# Side chains at the interface of a minibinder and a DUF4326 protein

The target is a DUF4326 domain-containing protein from Hyphomicrobiales.

Target sequence: MTPAPVRLRLSRLAGFDLQALARATNGLAAVNVARPSEWGNPFVVGGPVDKKQAKRWGWWPLGFPDYVAPDNEAAVRRFAAVLAGDQAIHRHVQAKLAGRNLACWCSATEACHADVLLKLANPSCEEVKQ

Starting minibinder: SYREVVRFLERALEKLRREAEAGDREAARYYRRLRRAFERELRERSGLSNLIAMRALYQTFEQEKARRRAQ

This is the structural model for those sequences.
Amino acid sequence: MTPAPVRLRLSRLAGFDLQALARATNGLAAVNVARPSEWGNPFVVGGPVDKKQAKRWGWWPLGFPDYVAPDNEAAVRRFAAVLAGDQAIHRHVQAKLAGRNLACWCSATEACHADVLLKLANPSCEEVKQ
Amino acid sequence: SYREVVRFLERALEKLRREAEAGDREAARYYRRLRRAFERELRERSGLSNLIAMRALYQTFEQEKARRRAQ
């Protein structure tokens, strides 16, 4: 039985080592999913969509500058909606992120796109059985 | 499929256009931006993922709009 991947928080403190934190937490490797990584959330709170980040996902025309996300919950909801509709993205996320802890700057109580990626990369056994 | 998403977006644009004509400023702004993005994609043919994202964002826009107006 493998441990369940979890969300981890990045730190700027001297000596911070993401992979050491991941090993201590549950033994799984970690992936940084914050911007500007390929996994970053292009929906920015309080500002226009990050077009460079959207392009990394293959979302070329996401130019709705006045459709600004008012908070983290909205930004994460939009990210989840776009990912949910694209099976090729599902396969890519699963191939690269399954079984890995995912790290971002968000606090434990904040909505975070890392949670969307965790669920997408690691579907439940009931969902997979079908 | 590509054609199904294109048809969806065409219907979405028509709905937004009618709402904009009826005075809905949110619909009018979203209509202009979605139309520009859609026309660009049809011209450049970047791929199905792009159209899927437009559909998902439109659906989210409508849900968020409905949520705000219910409060």

All structures and binding effects described here are computed estimates, and only experiments could confirm them.

## Helix 3 and the target's loop

The first variant changes binder Glu44 to Gln, Asn50 to Arg and Phe61 to Trp. It ranks far higher than the starting design and becomes the template, the best design so far, on which new variants are built.

Binder Asn50 lies against target Trp60 and hydrogen-bonds to its backbone. The longer Arg instead bonds to the backbone of target Gly58 and rests on Leu62. The ring at binder position 61 moves from target Tyr67 to Pro65, a good partner for a broad indole face, while position 44 gives up a marginal contact with target Trp60. The whole binder shifts: its Arg33 gains a hydrogen bond to the backbone of target Phe64, its Ala37 meets target Leu62, and its Tyr30 leaves target Tyr67. A better fit to this loop may explain the gain, but no single substitution can be credited.

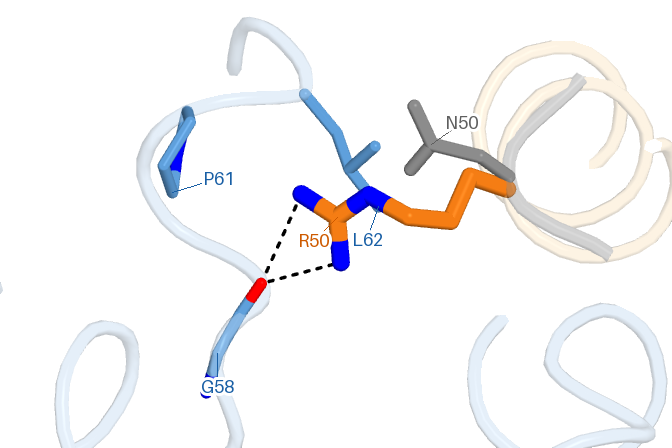
Binder Asn50 to Arg near target Gly58, Pro61 and Leu62, with the old binder laid onto the new pose; the old side chain is gray, the new one orange and the target residues blue. Throughout, dashed lines are the polar contacts of just the one model drawn; the text goes by what most predictions agree on, which may be fewer bonds.

Next, binder Ile52 goes to Thr and Thr60 to Trp. The modelled interaction gets stronger, and both substitutions join the template. Where Ile52 only rests against target Gly85, the polar Thr hydrogen-bonds to its backbone. Binder Thr60 contacts target Arg78, whereas Trp also covers Tyr67 and Ala81, a patch of ring, arginine chain and methyl group that suits a large aromatic. Binder Glu64 also gains a hydrogen bond to target Tyr67. Either substitution, or both, could be responsible.

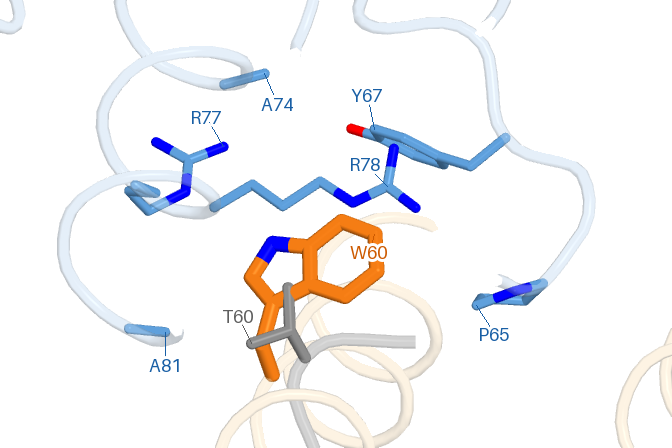
Binder Thr60 to Trp among target Tyr67, Arg77, Arg78 and Ala81.

## The nonpolar center and its neighbors

Changing binder Arg40 to Lys and Leu57 to Asp is strongly disfavored by the calculation, so the template stays. Arg40 only grazes target Pro61, but Leu57 sits against target Phe64, Pro65 and Val82. The variant has no reliable docking arrangement, so its contacts cannot be read. A likely cost is placing a carboxylate, which needs water or polar partners, on this hydrophobic patch.

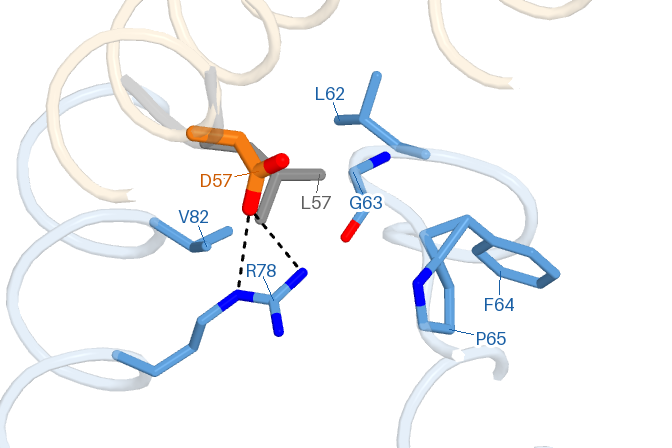
Binder Leu57 to Asp beside target Phe64, Pro65 and Val82.

Another variant takes binder Arg40 to Met, Ala56 to Tyr and Glu64 to Leu. It ranks far lower and is set aside, with no dependable model of the complex. In the template, Glu64 hydrogen-bonds to target Tyr67 and forms a salt bridge with Arg77, and Leu can do neither. Binder Ala56 lightly touches target Ala81 and Gly85, where a Tyr ring may not fit.

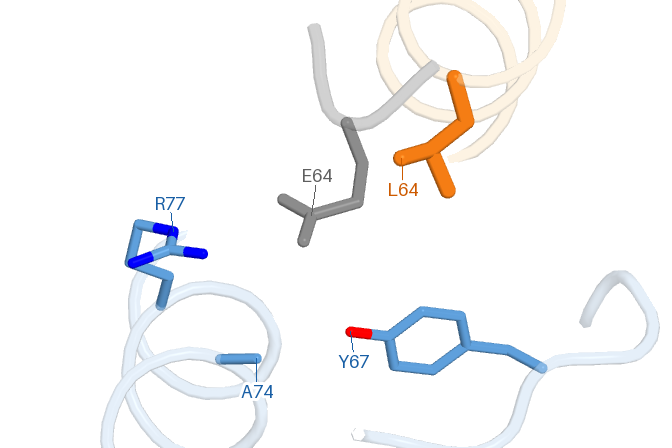
Binder Glu64 to Leu with target Tyr67, Ala74 and Arg77.

With binder Arg33 to His and Ala53 to Gln, the modelled interaction gets much weaker, and neither is kept. Arg33 reaches both the backbone of target Phe64 and the carboxylate of Asp66, a task ill suited to the shorter, mostly neutral His. Binder Ala53 lies close enough to target Gly85 for their backbones to hydrogen-bond, so Gln may crowd the site. Both explanations are inferences, since the variant's placement is uncertain.

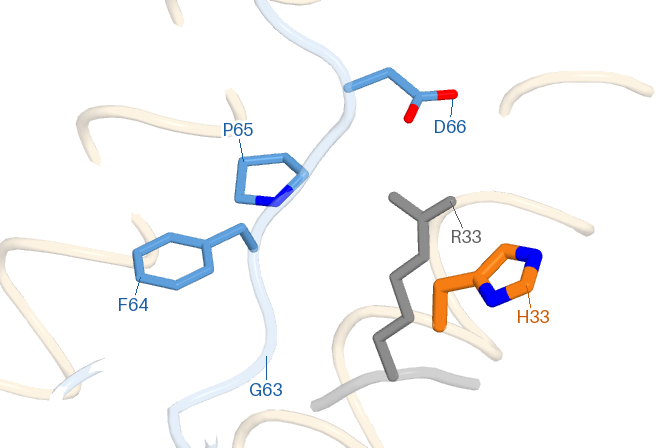
Binder Arg33 to His near target Phe64 and Asp66, overlaid on the template's pose.

Binder Leu34 to Ile, Leu57 to Ala and Arg67 to Gln together rank far below the template and are dropped. Ile34 gains contact with target Gly63 and Phe64, where Leu only brushes Leu62. Binder Ala57, however, touches target Leu62 in place of Phe64, Pro65 and Val82. Gln67 removes a positive charge near target Arg77 but also most of the packing there, and binder Ser49 loses its bond to the backbone of target Gln87. Uncovering the hydrophobic patch plausibly outweighs any local gains.

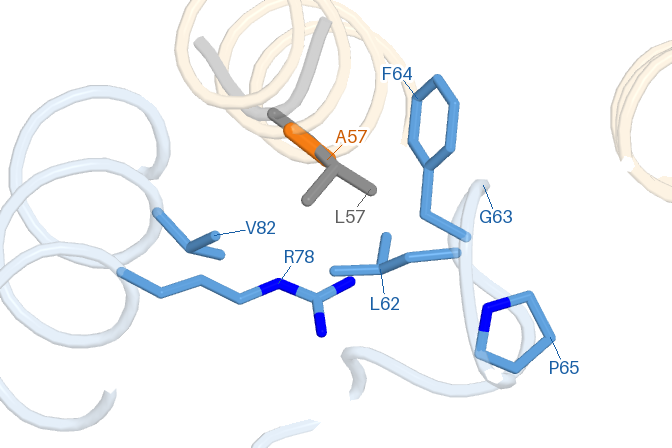
Binder Leu57 to Ala amid target Leu62, Phe64, Pro65 and Val82.

## The loop from target Gly58 to Asp66

The calculation strongly disfavors binder Arg29 to Glu with Met54 to Ile, leaving the template unchanged. Arg29 forms a salt bridge with target Asp66, and Met54 lies on target Leu62. No trustworthy complex emerges, but Glu would bring like charges together, and the β-branched Ile may fit less easily than flexible Met.

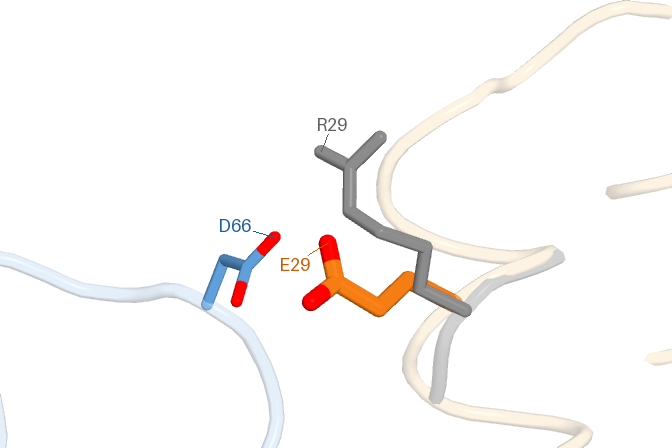
Binder Arg29 to Glu opposite target Asp66, overlaid on the template's pose.

Taking binder Arg50 to Glu and Leu57 to Glu makes the modelled interaction far weaker, and the pair is discarded. The binding mode is unresolved. A Glu side chain cannot donate a hydrogen bond to the backbone of target Gly58 as Arg can, and position 57 again presents a charge to nonpolar surface.

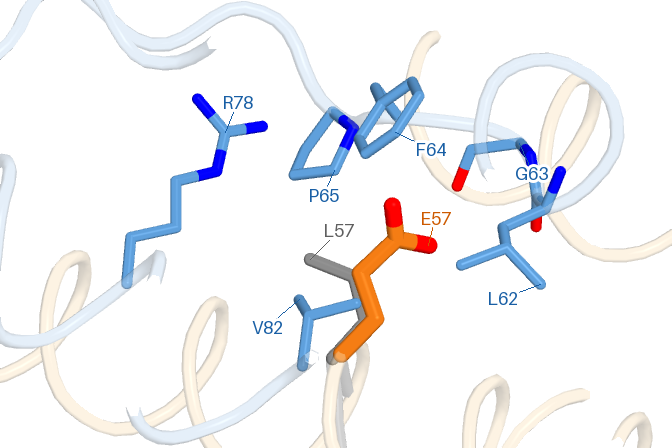
Binder Leu57 to Glu near target Phe64, Pro65 and Val82, overlaid on the template's pose.

A variant with binder Glu26 to His and Arg33 to Glu ranks much lower and is not adopted. Glu26 hardly reaches target Asp66, whereas Arg33 pairs with that residue and also contacts target Gly63 and Phe64. Charge reversal at position 33 is the likelier cause, although there is no credible pose to check this against.

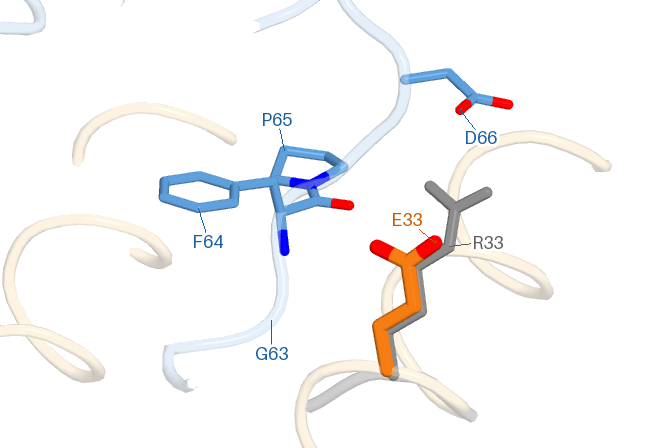
Binder Arg33 to Glu by target Gly63, Phe64 and Asp66, overlaid on the template's pose.

Binder Leu34 to Phe plus Ala37 to Trp is heavily disfavored by the calculation, and the template stands. Both original residues face target Leu62, Ala37 closely and Leu34 only marginally. The variant cannot be placed with confidence, perhaps because the added rings hold helix 2 away from the loop.

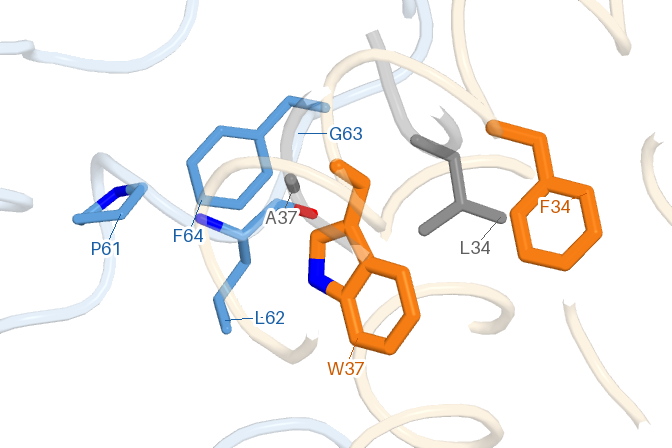
Binder Leu34 to Phe and Ala37 to Trp along target Pro61 through Phe64, overlaid on the template's pose.

Next come binder Glu26 to Trp, Arg40 to Met and Met54 to Pro. The variant ranks far lower and is left behind, its docking uncertain. Positions 26 and 40 have only glancing contacts in the template. Pro54 removes the Met side chain from target Leu62 and, lacking an amide hydrogen, may distort helix 3.

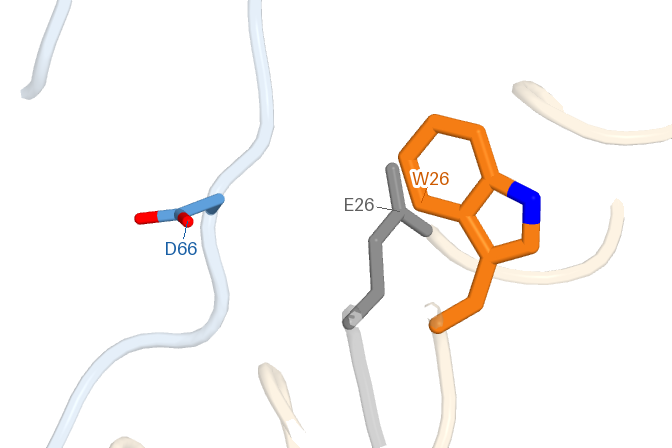
Binder Glu26 to Trp near target Asp66, overlaid on the template's pose.

## The contact face of helix 3

When binder Met54 goes to Val and Leu57 to Gln, the modelled interaction weakens sharply, so the template is retained. No convincing pose is found. Val may be too short to reach target Leu62. Gln is neutral but polar, which suggests that the target's Phe64, Pro65 and Val82 patch needs a hydrophobic partner and not merely an uncharged one.

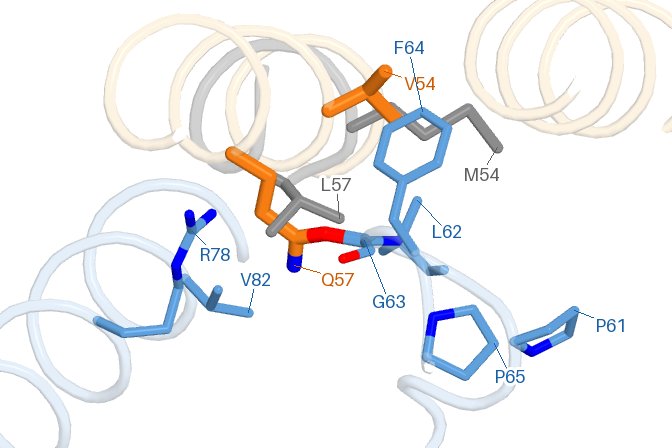
Binder Met54 to Val and Leu57 to Gln with target Leu62, Phe64, Pro65 and Val82.

Binder Tyr30 to Phe, Ala56 to Phe and Trp60 to Tyr rank far lower as a set, and none is carried forward. Phe30 retains the ring that lies on target Phe64 and Pro65 in the template. Phe56 adds bulk near target Ala81, while Tyr60 offers less surface to target Tyr67, Arg78 and Ala81. Crowding or lost packing could each matter, but the predicted complex is too uncertain to tell.

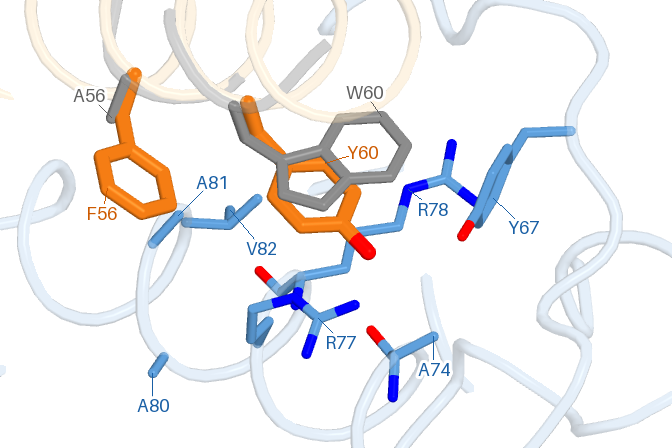
Binder Trp60 to Tyr and Ala56 to Phe near target Tyr67, Arg78 and Ala81, overlaid on the template's pose.

Combining binder Leu57 to Glu with Arg67 to Met is strongly disfavored by the calculation, and the template holds. Glu57 does find partners: it touches target Leu62, bonds to the backbone of Gly63 and forms a salt bridge with Arg78. Yet Leu's packing on target Phe64, Pro65 and Val82 is gone, binder Met67 scarcely meets target Arg77, and binder Arg29 loses its salt bridge to target Asp66. The new polar contacts apparently do not repay these losses.

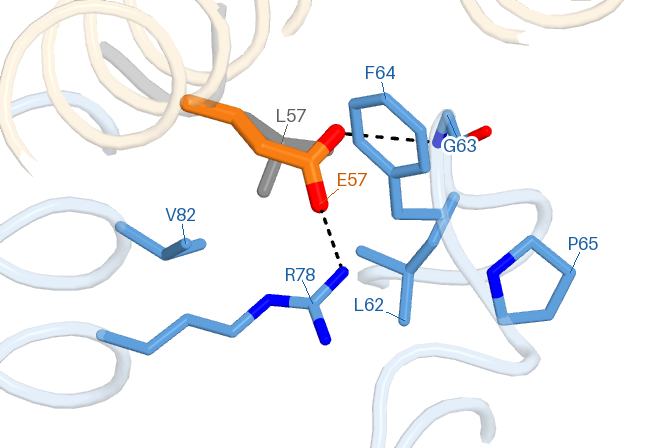
Binder Leu57 to Glu with target Leu62, Gly63 and Arg78.

The modelled interaction gets much weaker with binder Ala53 to Phe, Glu64 to Gln and Arg67 to Lys, and these are not kept. Ala53 fits closely against target Leu62 and Asp86, probably leaving little room for a ring. Gln64 cannot form the salt bridge to target Arg77, while Lys67 keeps a positive charge beside it. The variant's own geometry remains unsettled.

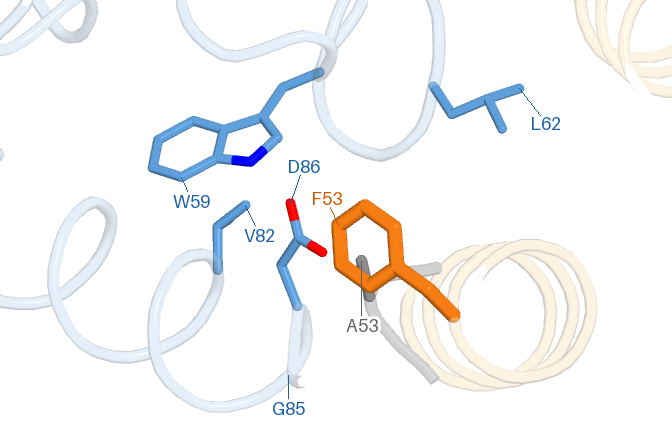
Binder Ala53 to Phe among target Leu62, Gly85 and Asp86.

Binder Tyr30 to Phe with Trp60 to Val ranks far below the template and does not replace it. Without a reliable pose, the simplest reading is that Val is too small to span target Tyr67, Arg78 and Ala81. The binder's Tyr30 hydroxyl may matter too, since both variants that replace Trp60 also remove it.

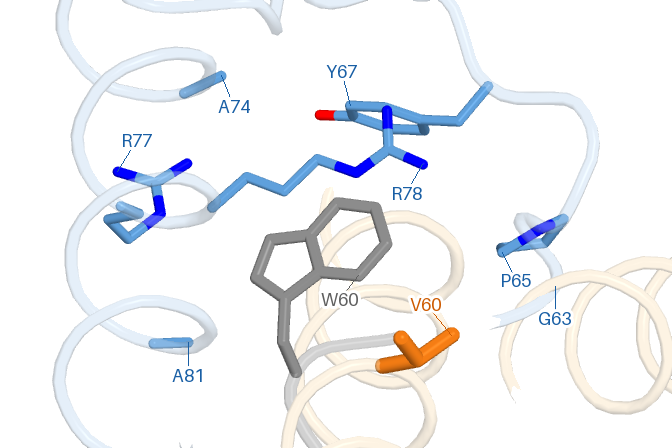
Binder Trp60 to Val near target Tyr67, Arg78 and Ala81, overlaid on the template's pose.

## The whole interface

The best design is the second variant, which ranks far higher than the start and has a confidently predicted interface. It carries Glu44 to Gln, Asn50 to Arg, Ile52 to Thr, Thr60 to Trp and Phe61 to Trp.

Final sequence: SYREVVRFLERALEKLRREAEAGDREAARYYRRLRRAFERELRQRSGLSRLTAMRALYQWWEQEKARRRAQ

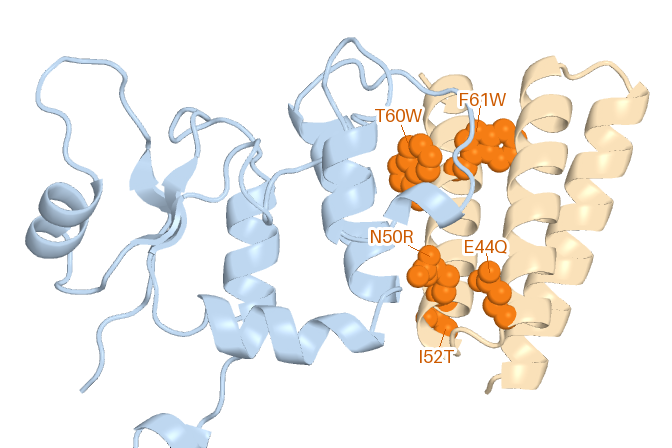
The final complex, with the target pale blue, the binder pale orange and the side chains that differ from the start as orange spheres.

Because every variant combines substitutions, the preferences of single positions are inferred. The predictions favor a hydrophobic center on binder helix 3: Leu57 against target Phe64, Pro65 and Val82, Trp60 across target Tyr67, Arg78 and Ala81, Trp61 on target Pro65, and Met54 on target Leu62. Around it they favor complementary charges, with binder Arg29 and Arg33 facing target Asp66 and binder Glu64 facing target Arg77. Binder Ser49, Arg50 and Thr52 supply hydrogen bonds to the target's backbone.

The calculations also favor keeping binder positions 37, 53 and 56 small. They argue against a charged, polar or very small residue at 57, a smaller side chain at 60, acidic residues at 29, 33 or 50, loss of the negative charge at 64, and proline within helix 3.